Minibinder edits against ribosomal protein S6

The target was the 30S ribosomal protein S6 from a Chloroflexota bacterium.

Target sequence: MAQKIYKLCLIRGYTEAYYQLTEAEKKQLWERVGSAIDKAGAKMATPYYNCRWSNDQYLIFFTMEYPNIEAAMIDTAGVEEAQLFRYLVTETILGVEAATMPA

Starting binder: GIPELLDQIQRAIRFLERRANLPFDRRQVRSHRRDFESLRAYAMDALAEFDEARAADDPEAVPEVREELAHTMNAIELMLRLLLAALQRIRRDQ

Here is the predicted structure of the unmutated complex.
């Protein structure tokens, strides 16, 4: 079995282009993104954590789980095709489970 | 092999970094750079694990690491396609 991949997603906020979308267009965007995530076999490893209250840089963070590195890349390609990054400013970190603290 | 393909991806990313002028394009290329660094680190670890499994002559470990390498190769191919798409978008914006 291939090694599971975890992605820490840090959301800084929405772009100006997002605020110009109609409610119907926002719904379509999130449907495309959700479809891309499902196609990749990704699932939420944590809930969404609202952190806007404690800093001025990040709005939300959460973690995704992927069955392998290929699935993580399928998700990235799919959400880019859905144009997620046109509307959402994100930072991500990919990792794997560690048994102990790395040296 | 995998190391040569990773070098090709790095060169393609550097090319895109020099050509991306619009803020949207620069953000996308930066995102691709981050994904590449993760993919490169993952791929090098997978190759090291394969070498270790062969050196240990562990018949149960070799098939699992081979599967991991296949997924890694497919991820590399996806990265190449993603970079080609990014190039096409940047060229249209020029």
């Amino acid at each position: 079995m291939a090694q599971k991949i975890y992605k820490l997603c840090l959301i800084r906020g929405y772009t100006e282009a997002y605020y110009q979308l109609t409610e119907a267009e926002k719904k379509q965007l999130w449907e495309r993104v959700g479809s891309a995530i499902d196609k990749a076999g990704a699932k939420m490893a944590t809930p969404y954590y609202n952190c806007r209250w404690s800093n001025d840089q990040y709005l939300i963070f959460f973690t995704m789980e992927y069955p392998n590195i290929e699935a993580a890349m399928i998700d990235t390609a799919g959400v880019e095709e859905a144009q997620l990054f046109r509307y959402l400013v994100t930072e991500t970190i990919l990792g794997v489970e560690a048994a102990t603290m790395p040296a | 092999g995998i190391p040569e393909l990773l070098d090709q991806i790095q060169r393609a990313i550097r090319f895109l970094e020099r050509r991306a002028n619009l803020p949207f394009d620069r953000r996308q290329v930066r995102s691709h750079r981050r994904d590449f660094e993760s993919l490169r680190a993952y791929a090098m670890d997978a190759l090291a694990e394969f070498d270790e499994a062969r050196a240990a002559d562990d018949p149960e470990a070799v098939p699992e690491v081979r599967e991991e390498l296949a997924h890694t190769m497919n991820a590399i191919e996806l990265m190449l396609r993603l970079l080609l798409a990014a190039l096409q978008r940047i060229r249209r914006d020029q």

Every structure and binding outcome described here was predicted by computation, and none was measured.

1. Glu67→Asp shortened an acidic side chain on the binder's third helix that had only grazed the target's Met1 and Ala2. The variant ranked worse than the starting design, which remained the incumbent. No reliable bound arrangement emerged. Aspartate generally suits a helix less well than glutamate, which may have mattered more than those faint contacts.

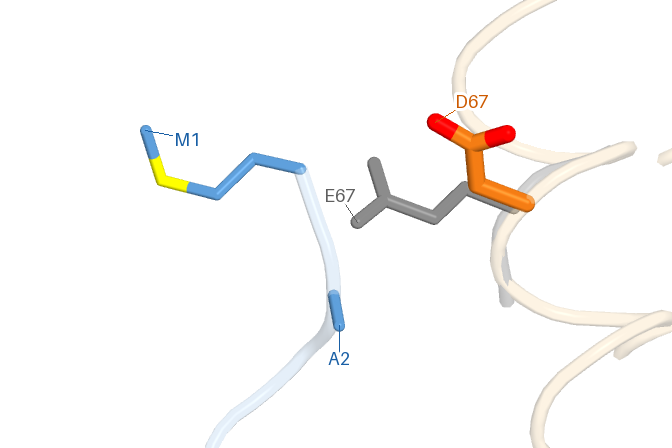
Binder Glu67→Asp near target Met1 and Ala2, with the old side chain gray, the new one orange and the target's residues blue. In every panel, a dashed line is a polar contact in that particular model; the text follows the consensus of the predictions, so the two can differ.

2. Ser38→Thr added a methyl group on the binder's second helix, where the serine rested against target Leu94. Computed binding was essentially unchanged, and serine stayed. Threonine kept the packing and added a hydrogen bond to the backbone of Leu94, while binder Phe24 lost contact with target Arg86. The gain and the loss may have offset each other.

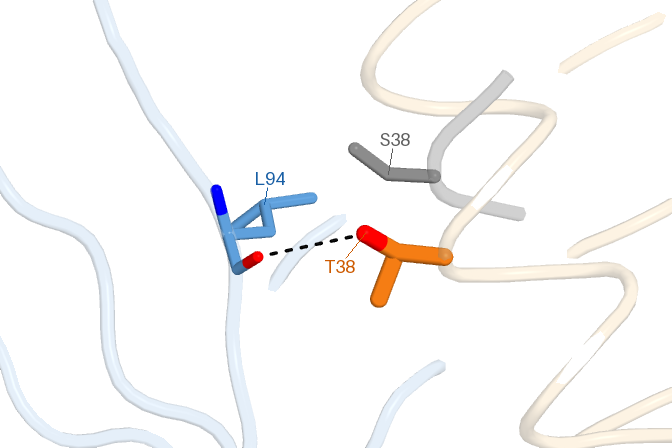
Binder Ser38→Thr beside target Leu94.

3. Leu39→Phe/Glu68→Tyr/Arg89→Met changed both contacting helices. Binder Leu39 had brushed target Ile69, Glu68 had lain at the fringe of target Ala2 and Gln3, and Arg89 had formed a salt bridge with target Glu80. Computed binding fell steeply, and the complex could not be modelled with confidence. Methionine cannot pair with a carboxylate, but either new aromatic ring could also have been responsible.

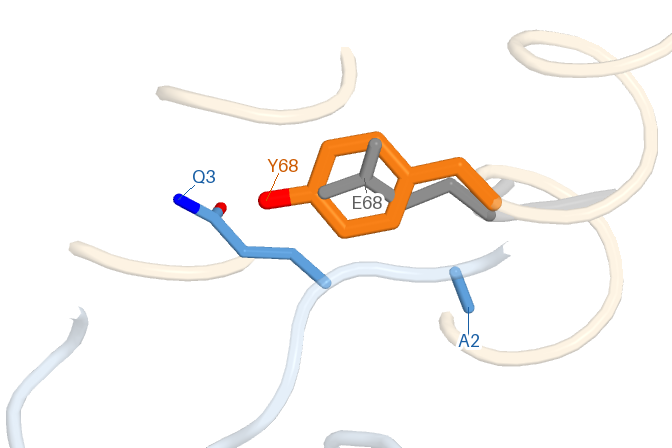
Binder Glu68→Tyr, laid onto the earlier pose, near target Ala2 and Gln3.

4. Tyr42→Gln replaced a second-helix ring that lay across the target's Ile5, Ile69 and Val96. This edit was expected to hurt badly, and it left no dependable model of the complex. Those three target residues form a nonpolar patch, which a flexible, polar amide probably covered poorly.

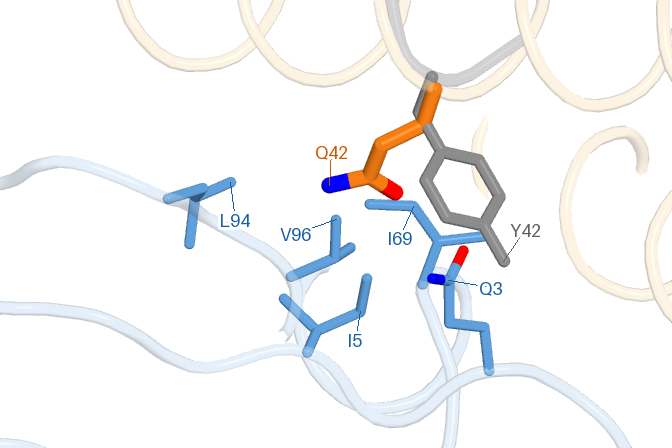
Binder Tyr42→Gln, laid onto the earlier pose, with target Gln3, Ile5, Ile69 and Val96.

5. Leu82→Ala trimmed a third-helix side chain that had packed against target Met73, Ala77 and Glu80. The variant ranked far below the incumbent, with its placement on the target uncertain. A lone methyl group presumably could not reach across to the target's helix, leaving a gap where leucine had buried nonpolar surface.

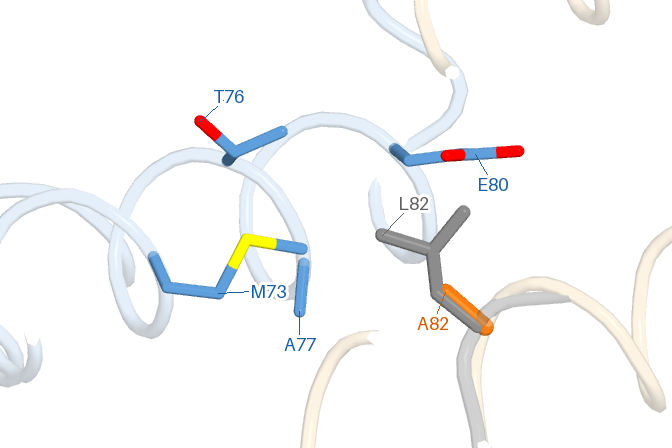
Binder Leu82→Ala, laid onto the earlier pose, facing target Met73, Thr76, Ala77 and Glu80.

6. Ala75→Asp put a charge on the third helix, where the alanine sat against target Ile69 and Met73. Computed binding dropped sharply, and no convincing complex formed. A carboxylate there would probably have been stripped of water between nonpolar side chains, and it would also have lain close to the like charge of target Glu70.

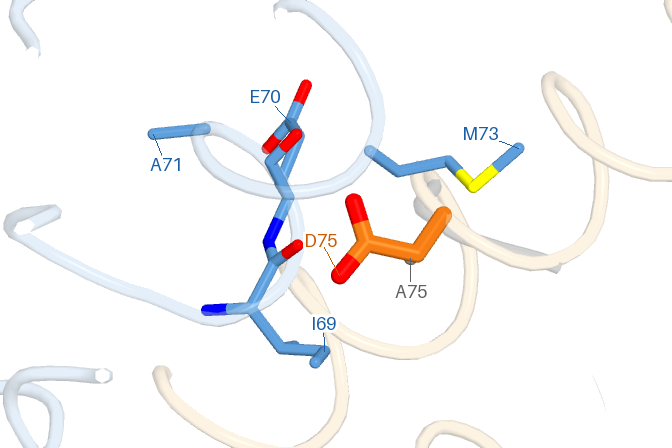
Binder Ala75→Asp, laid onto the earlier pose, among target Ile69, Glu70 and Met73.

7. Tyr42→Phe/Pro59→Arg/Ala75→Gly combined two interface edits with one in a binder loop. Tyr42 had covered target Ile5, Ile69 and Val96, Pro59 had made no lasting contact, and Ala75 had touched target Ile69 and Met73. Together the edits were expected to hurt a great deal, and the binding geometry was unresolved. Glycine removes a packing methyl group and tends to loosen a helix, though its effect could not be separated from the loss of the hydroxyl or the proline.

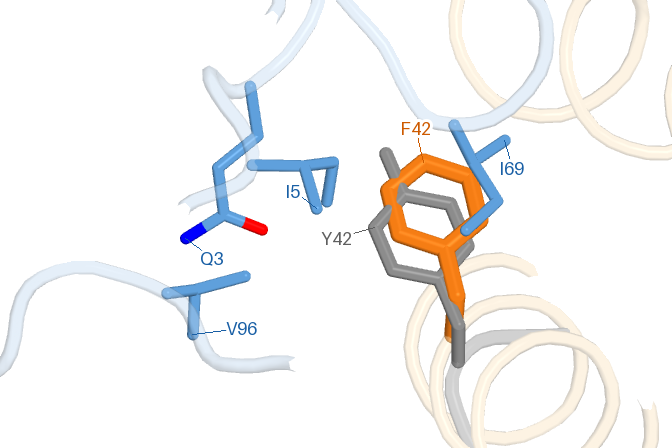
Binder Tyr42→Phe, laid onto the earlier pose, with target Gln3, Ile5, Ile69 and Val96.

8. Glu67→Tyr placed an aromatic ring where the binder's glutamate had just reached target Met1 and Ala2. It ranked much worse and gave no trustworthy bound structure. The ring may have been awkward to accommodate beside the target's N-terminus, but such slight original contacts did not explain so large a loss.

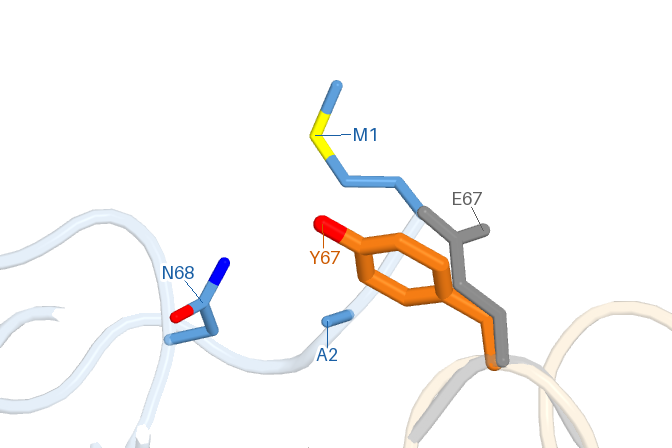
Binder Glu67→Tyr, laid onto the earlier pose, near target Met1, Ala2 and Asn68.

9. Leu82→Arg introduced a long, charged side chain in place of the leucine lying on target Met73, Ala77 and Glu80. Computed binding went far down, and the binder had no well-defined position. Although Glu80 offered an opposite charge nearby, the site probably needed compact nonpolar packing and could not easily bury a guanidinium group.

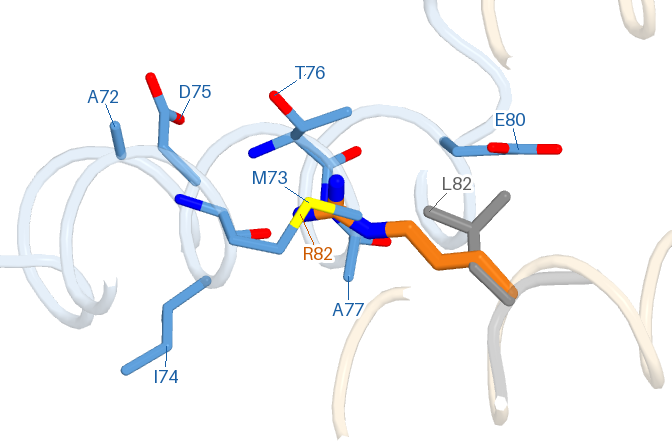
Binder Leu82→Arg, laid onto the earlier pose, against target Met73, Thr76, Ala77 and Glu80.

10. Phe24→Ile/Ala75→Glu/Arg89→Tyr altered three contacting residues. Phe24, on the binder's second helix, had packed on target Phe85 and Arg86, Ala75 had met target Ile69 and Met73, and Arg89 had paired with target Glu80. The result ranked far worse, without a credible model of the complex. An acid at 75 recalled the aspartate of variant 6, but losing the ring at 24 or the salt bridge could also have contributed.

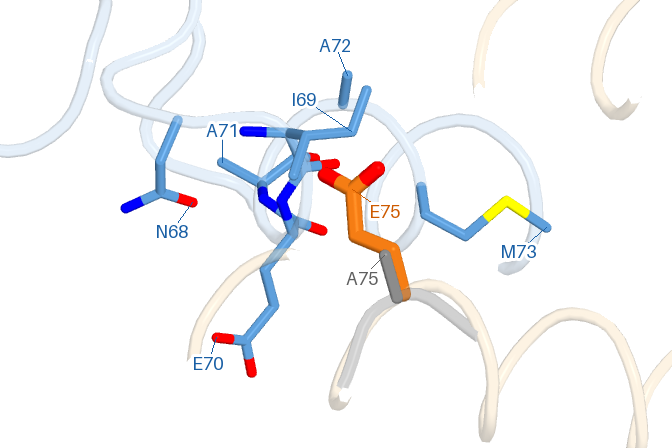
Binder Ala75→Glu, laid onto the earlier pose, among target Ile69, Glu70 and Met73.

11. Glu68→Arg reversed the charge of a third-helix residue that made only glancing contact with target Ala2 and Gln3. Computed binding rose greatly, and this variant became the incumbent. The arginine itself only skimmed Gln3, but binder Leu39 now packed on target Ile69, and binder Tyr42 gained a hydrogen bond to Gln3. Direct contact by the arginine could hardly account for the gain. The charge reversal may have helped this end of the binder settle onto a target face that includes the acidic Glu70.

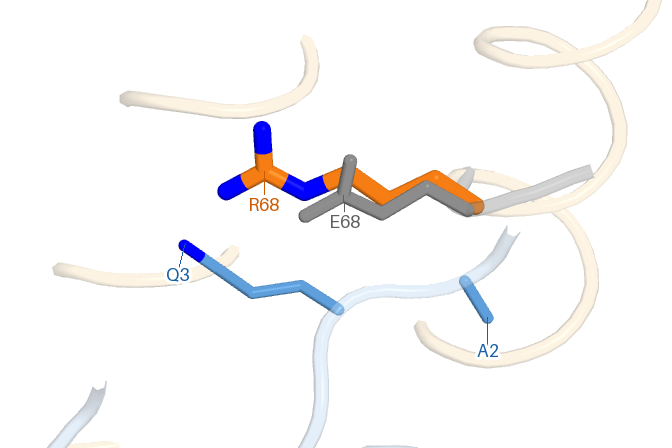
Binder Glu68→Arg near target Ala2 and Gln3.

12. Ala75→Ser, made with Arg68 now in place, added a hydroxyl to the methyl group that touched target Ile69 and Met73. The edit was expected to hurt severely, and the bound arrangement became unreliable. Since serine is only a little larger than alanine, the result suggested that this snug nonpolar site disfavored polar groups even when they were uncharged.

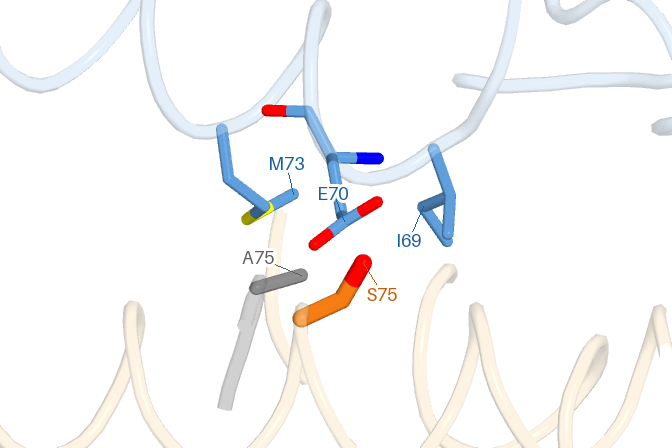
Binder Ala75→Ser beside target Ile69, Glu70 and Met73.

13. Asn74→Tyr/Ala75→Val/Leu82→Val reshaped the face of the third helix. Binder Asn74 had packed against and hydrogen-bonded to target Glu70, Ala75 had touched target Ile69 and Met73, and Leu82 lay on target Ala77 and Glu80. The variant fell far behind the incumbent in rank and could not be placed with confidence. Valine might have been too bulky at 75 or too short at 82, and the tyrosine might have disturbed the bond to Glu70, but no single cause could be assigned.

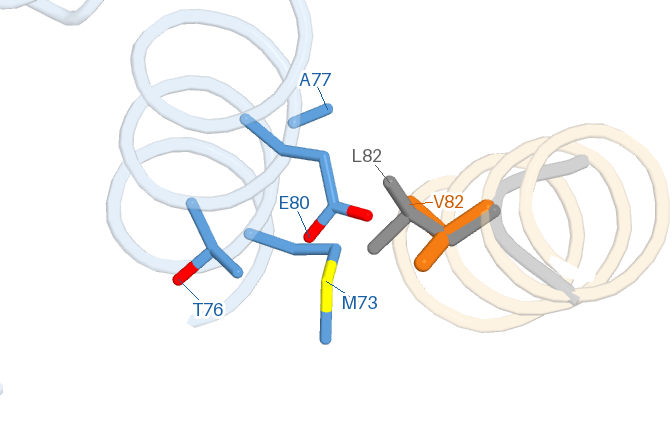
Binder Leu82→Val, laid onto the earlier pose, facing target Met73, Thr76, Ala77 and Glu80.

14. Gln28→Ser shortened a second-helix side chain that hydrogen-bonded to target Glu80. Computed binding went up, and the serine joined Arg68 in a new incumbent. It kept the hydrogen bond, while binder His32 gained packing against Glu80 and binder Arg89 regained the salt bridge seen in the starting design. The smaller donor probably left more room for its neighbors to gather around the carboxylate.

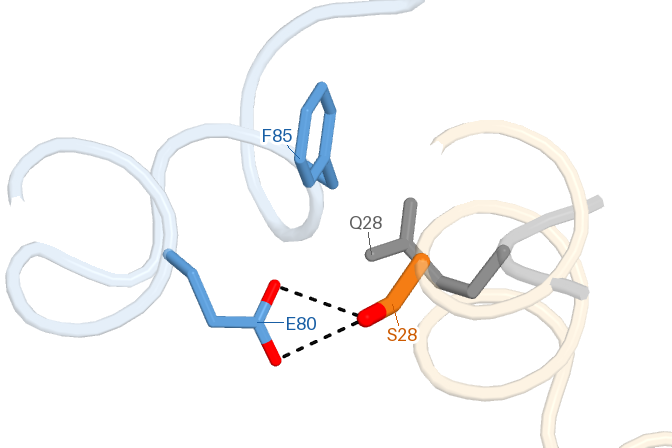
Binder Gln28→Ser with target Glu80 and Phe85.

15. His32→Glu/Asp35→Glu/Ala86→Gly edited two second-helix residues and one on the third helix. His32 had hydrogen-bonded to and packed on target Glu80, Asp35 had lightly touched target Thr76 and Thr92, and Ala86 had grazed Glu80. The combination ranked much worse, and no dependable complex was found. Replacing a partner of Glu80 with another acid plausibly caused repulsion, although the longer side chain at 35 and the helix-weakening glycine were not tested separately.

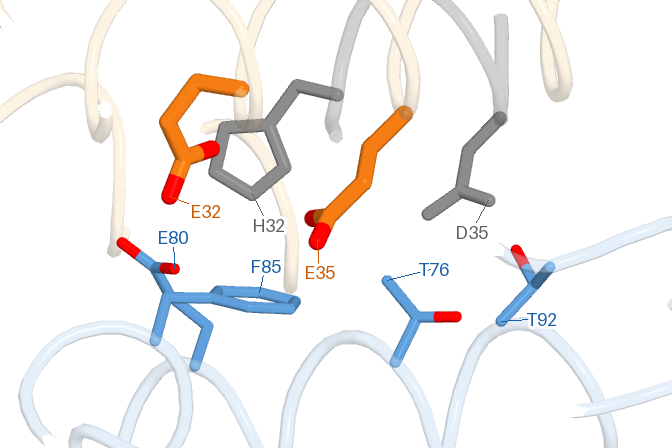
Binder His32→Glu/Asp35→Glu, laid onto the earlier pose, with target Thr76, Glu80, Phe85 and Thr92.

16. Asp35→Asn removed the charge but kept the shape of a binder residue in marginal contact with target Thr76 and Thr92. The ranking hardly moved, so aspartate was retained. Asparagine made the same faint contacts, suggesting that the negative charge mattered little in this design.

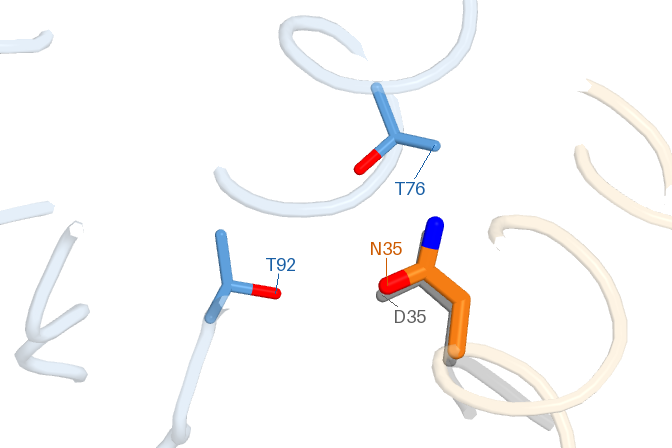
Binder Asp35→Asn near target Thr76 and Thr92.

17. Phe24→Trp/Tyr42→Leu/Glu67→Met changed both ends of the interface. Phe24 had rested on target Phe85 and Arg86, Tyr42 had hydrogen-bonded to target Gln3 and packed on Ile5 and Ile69, and Glu67 had brushed target Met1 and Ala2. The set was expected to help, and all three edits passed into the new incumbent. Trp24 kept both partners, Leu42 packed on Gln3 and Ile69, and Met67 made no steady contact. Binder Arg27 gained packing on target Phe85, as did Ser28 on Glu80, and His32 shifted its packing from Glu80 to Thr76. Binder His71 lost its contacts with target Asn68 and Glu70. A larger ring at 24 and a smaller residue at 42 may have let the second helix lie closer, but no edit could be credited alone.

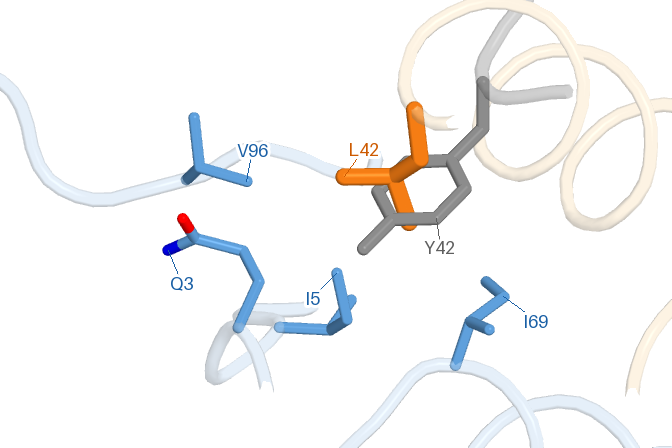
Binder Tyr42→Leu with target Gln3, Ile5, Ile69 and Val96.

18. Leu42→Phe returned a ring to the position where the binder's leucine packed on target Gln3 and Ile69. Computed binding went down by a wide margin, and leucine stayed. Phenylalanine packed on target Ile5 and Ile69, and the third helix gained contacts, with Met67 on target Ala2, His71 on Asn68 and Asn74 hydrogen-bonded to Glu70. Along the second helix, however, Trp24 lost its packing on target Phe85, Ser28 on Glu80 and His32 on Thr76. The ring may have tilted the binder away from those sites, while lacking the hydroxyl that probably let tyrosine bond to Gln3.

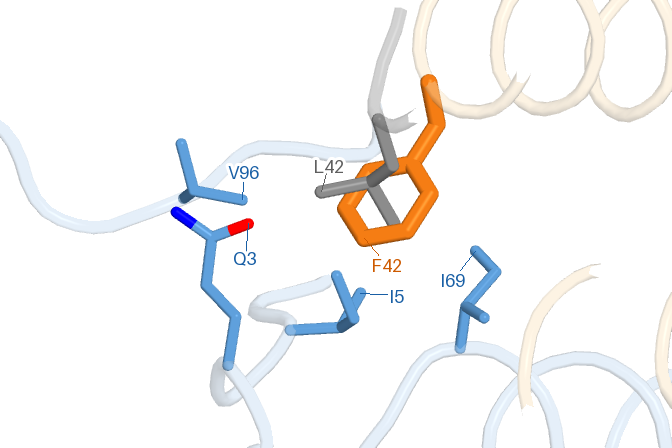
Binder Leu42→Phe with target Gln3, Ile5, Ile69 and Val96.

19. Leu82→Phe enlarged the binder side chain that now packed against target Met73 and Ala77. The variant ranked far worse and yielded no reliable complex. Phenylalanine preserved the nonpolar character, so its broad, rigid shape was the likely problem. With alanine and arginine also disfavored, the site appeared to select for size and shape as well as hydrophobicity.

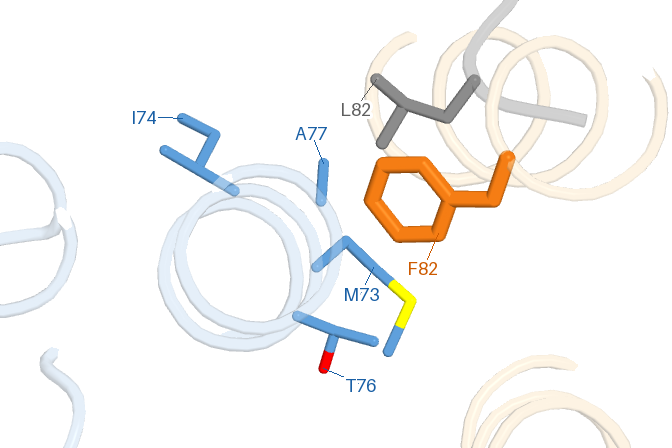
Binder Leu82→Phe, laid onto the earlier pose, facing target Met73, Ile74, Thr76 and Ala77.

The best design overall was variant 17, carrying Phe24→Trp/Gln28→Ser/Tyr42→Leu/Glu67→Met/Glu68→Arg. It ranked far better than the starting binder, and its interface was predicted with confidence.

Final binder: GIPELLDQIQRAIRFLERRANLPWDRRSVRSHRRDFESLRALAMDALAEFDEARAADDPEAVPEVRMRLAHTMNAIELMLRLLLAALQRIRRDQ

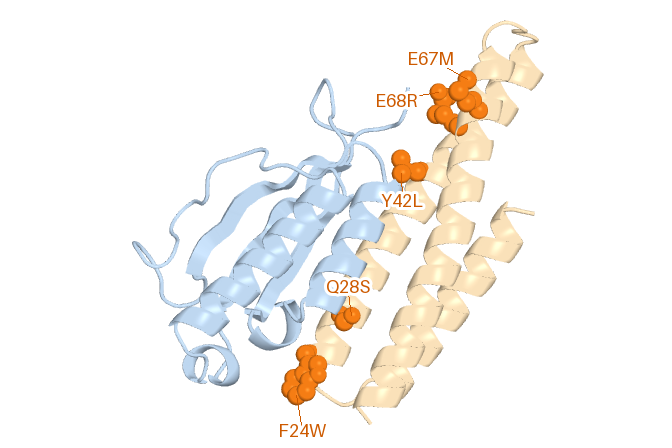
The whole final complex, with the target pale blue, the binder pale orange and the side chains that differ from the start shown as orange spheres.

The predictions favored a closely fitted nonpolar center against the target helix that runs from Ile69 to Glu80. In the final model, binder Leu78, Met79 and Leu82 all packed on target Met73, with Leu78 also reaching Ile74 and Leu82 reaching Ala77. Ala75 lay against target Glu70. Alanine at 75 and leucine at 82 were preferred to every replacement tried, which argued against polar groups at 75 and against shrinking, enlarging or charging 82.

Around target Glu80, the models favored hydrogen-bond donors and positive charge, supplied by binder Ser28, His32 and Arg89. Short serine did better than glutamine at 28, and a new acid in this cluster looked best avoided, though that evidence came from a combined edit. Nearby, target Phe85 and Arg86 were covered by an aromatic residue at 24, while binder Arg27 packed on Phe85 and hydrogen-bonded to its backbone.

At the other end, target Ile69 was best served by the leucines at binder positions 39 and 42, with glutamine and phenylalanine both disfavored at 42. Positions 35 and 38 tolerated conservative polar swaps without predicted gain. Near the target's N-terminus, the predictions disfavored aspartate or tyrosine at 67 and strongly preferred arginine to glutamate at 68, even though neither position made much direct contact.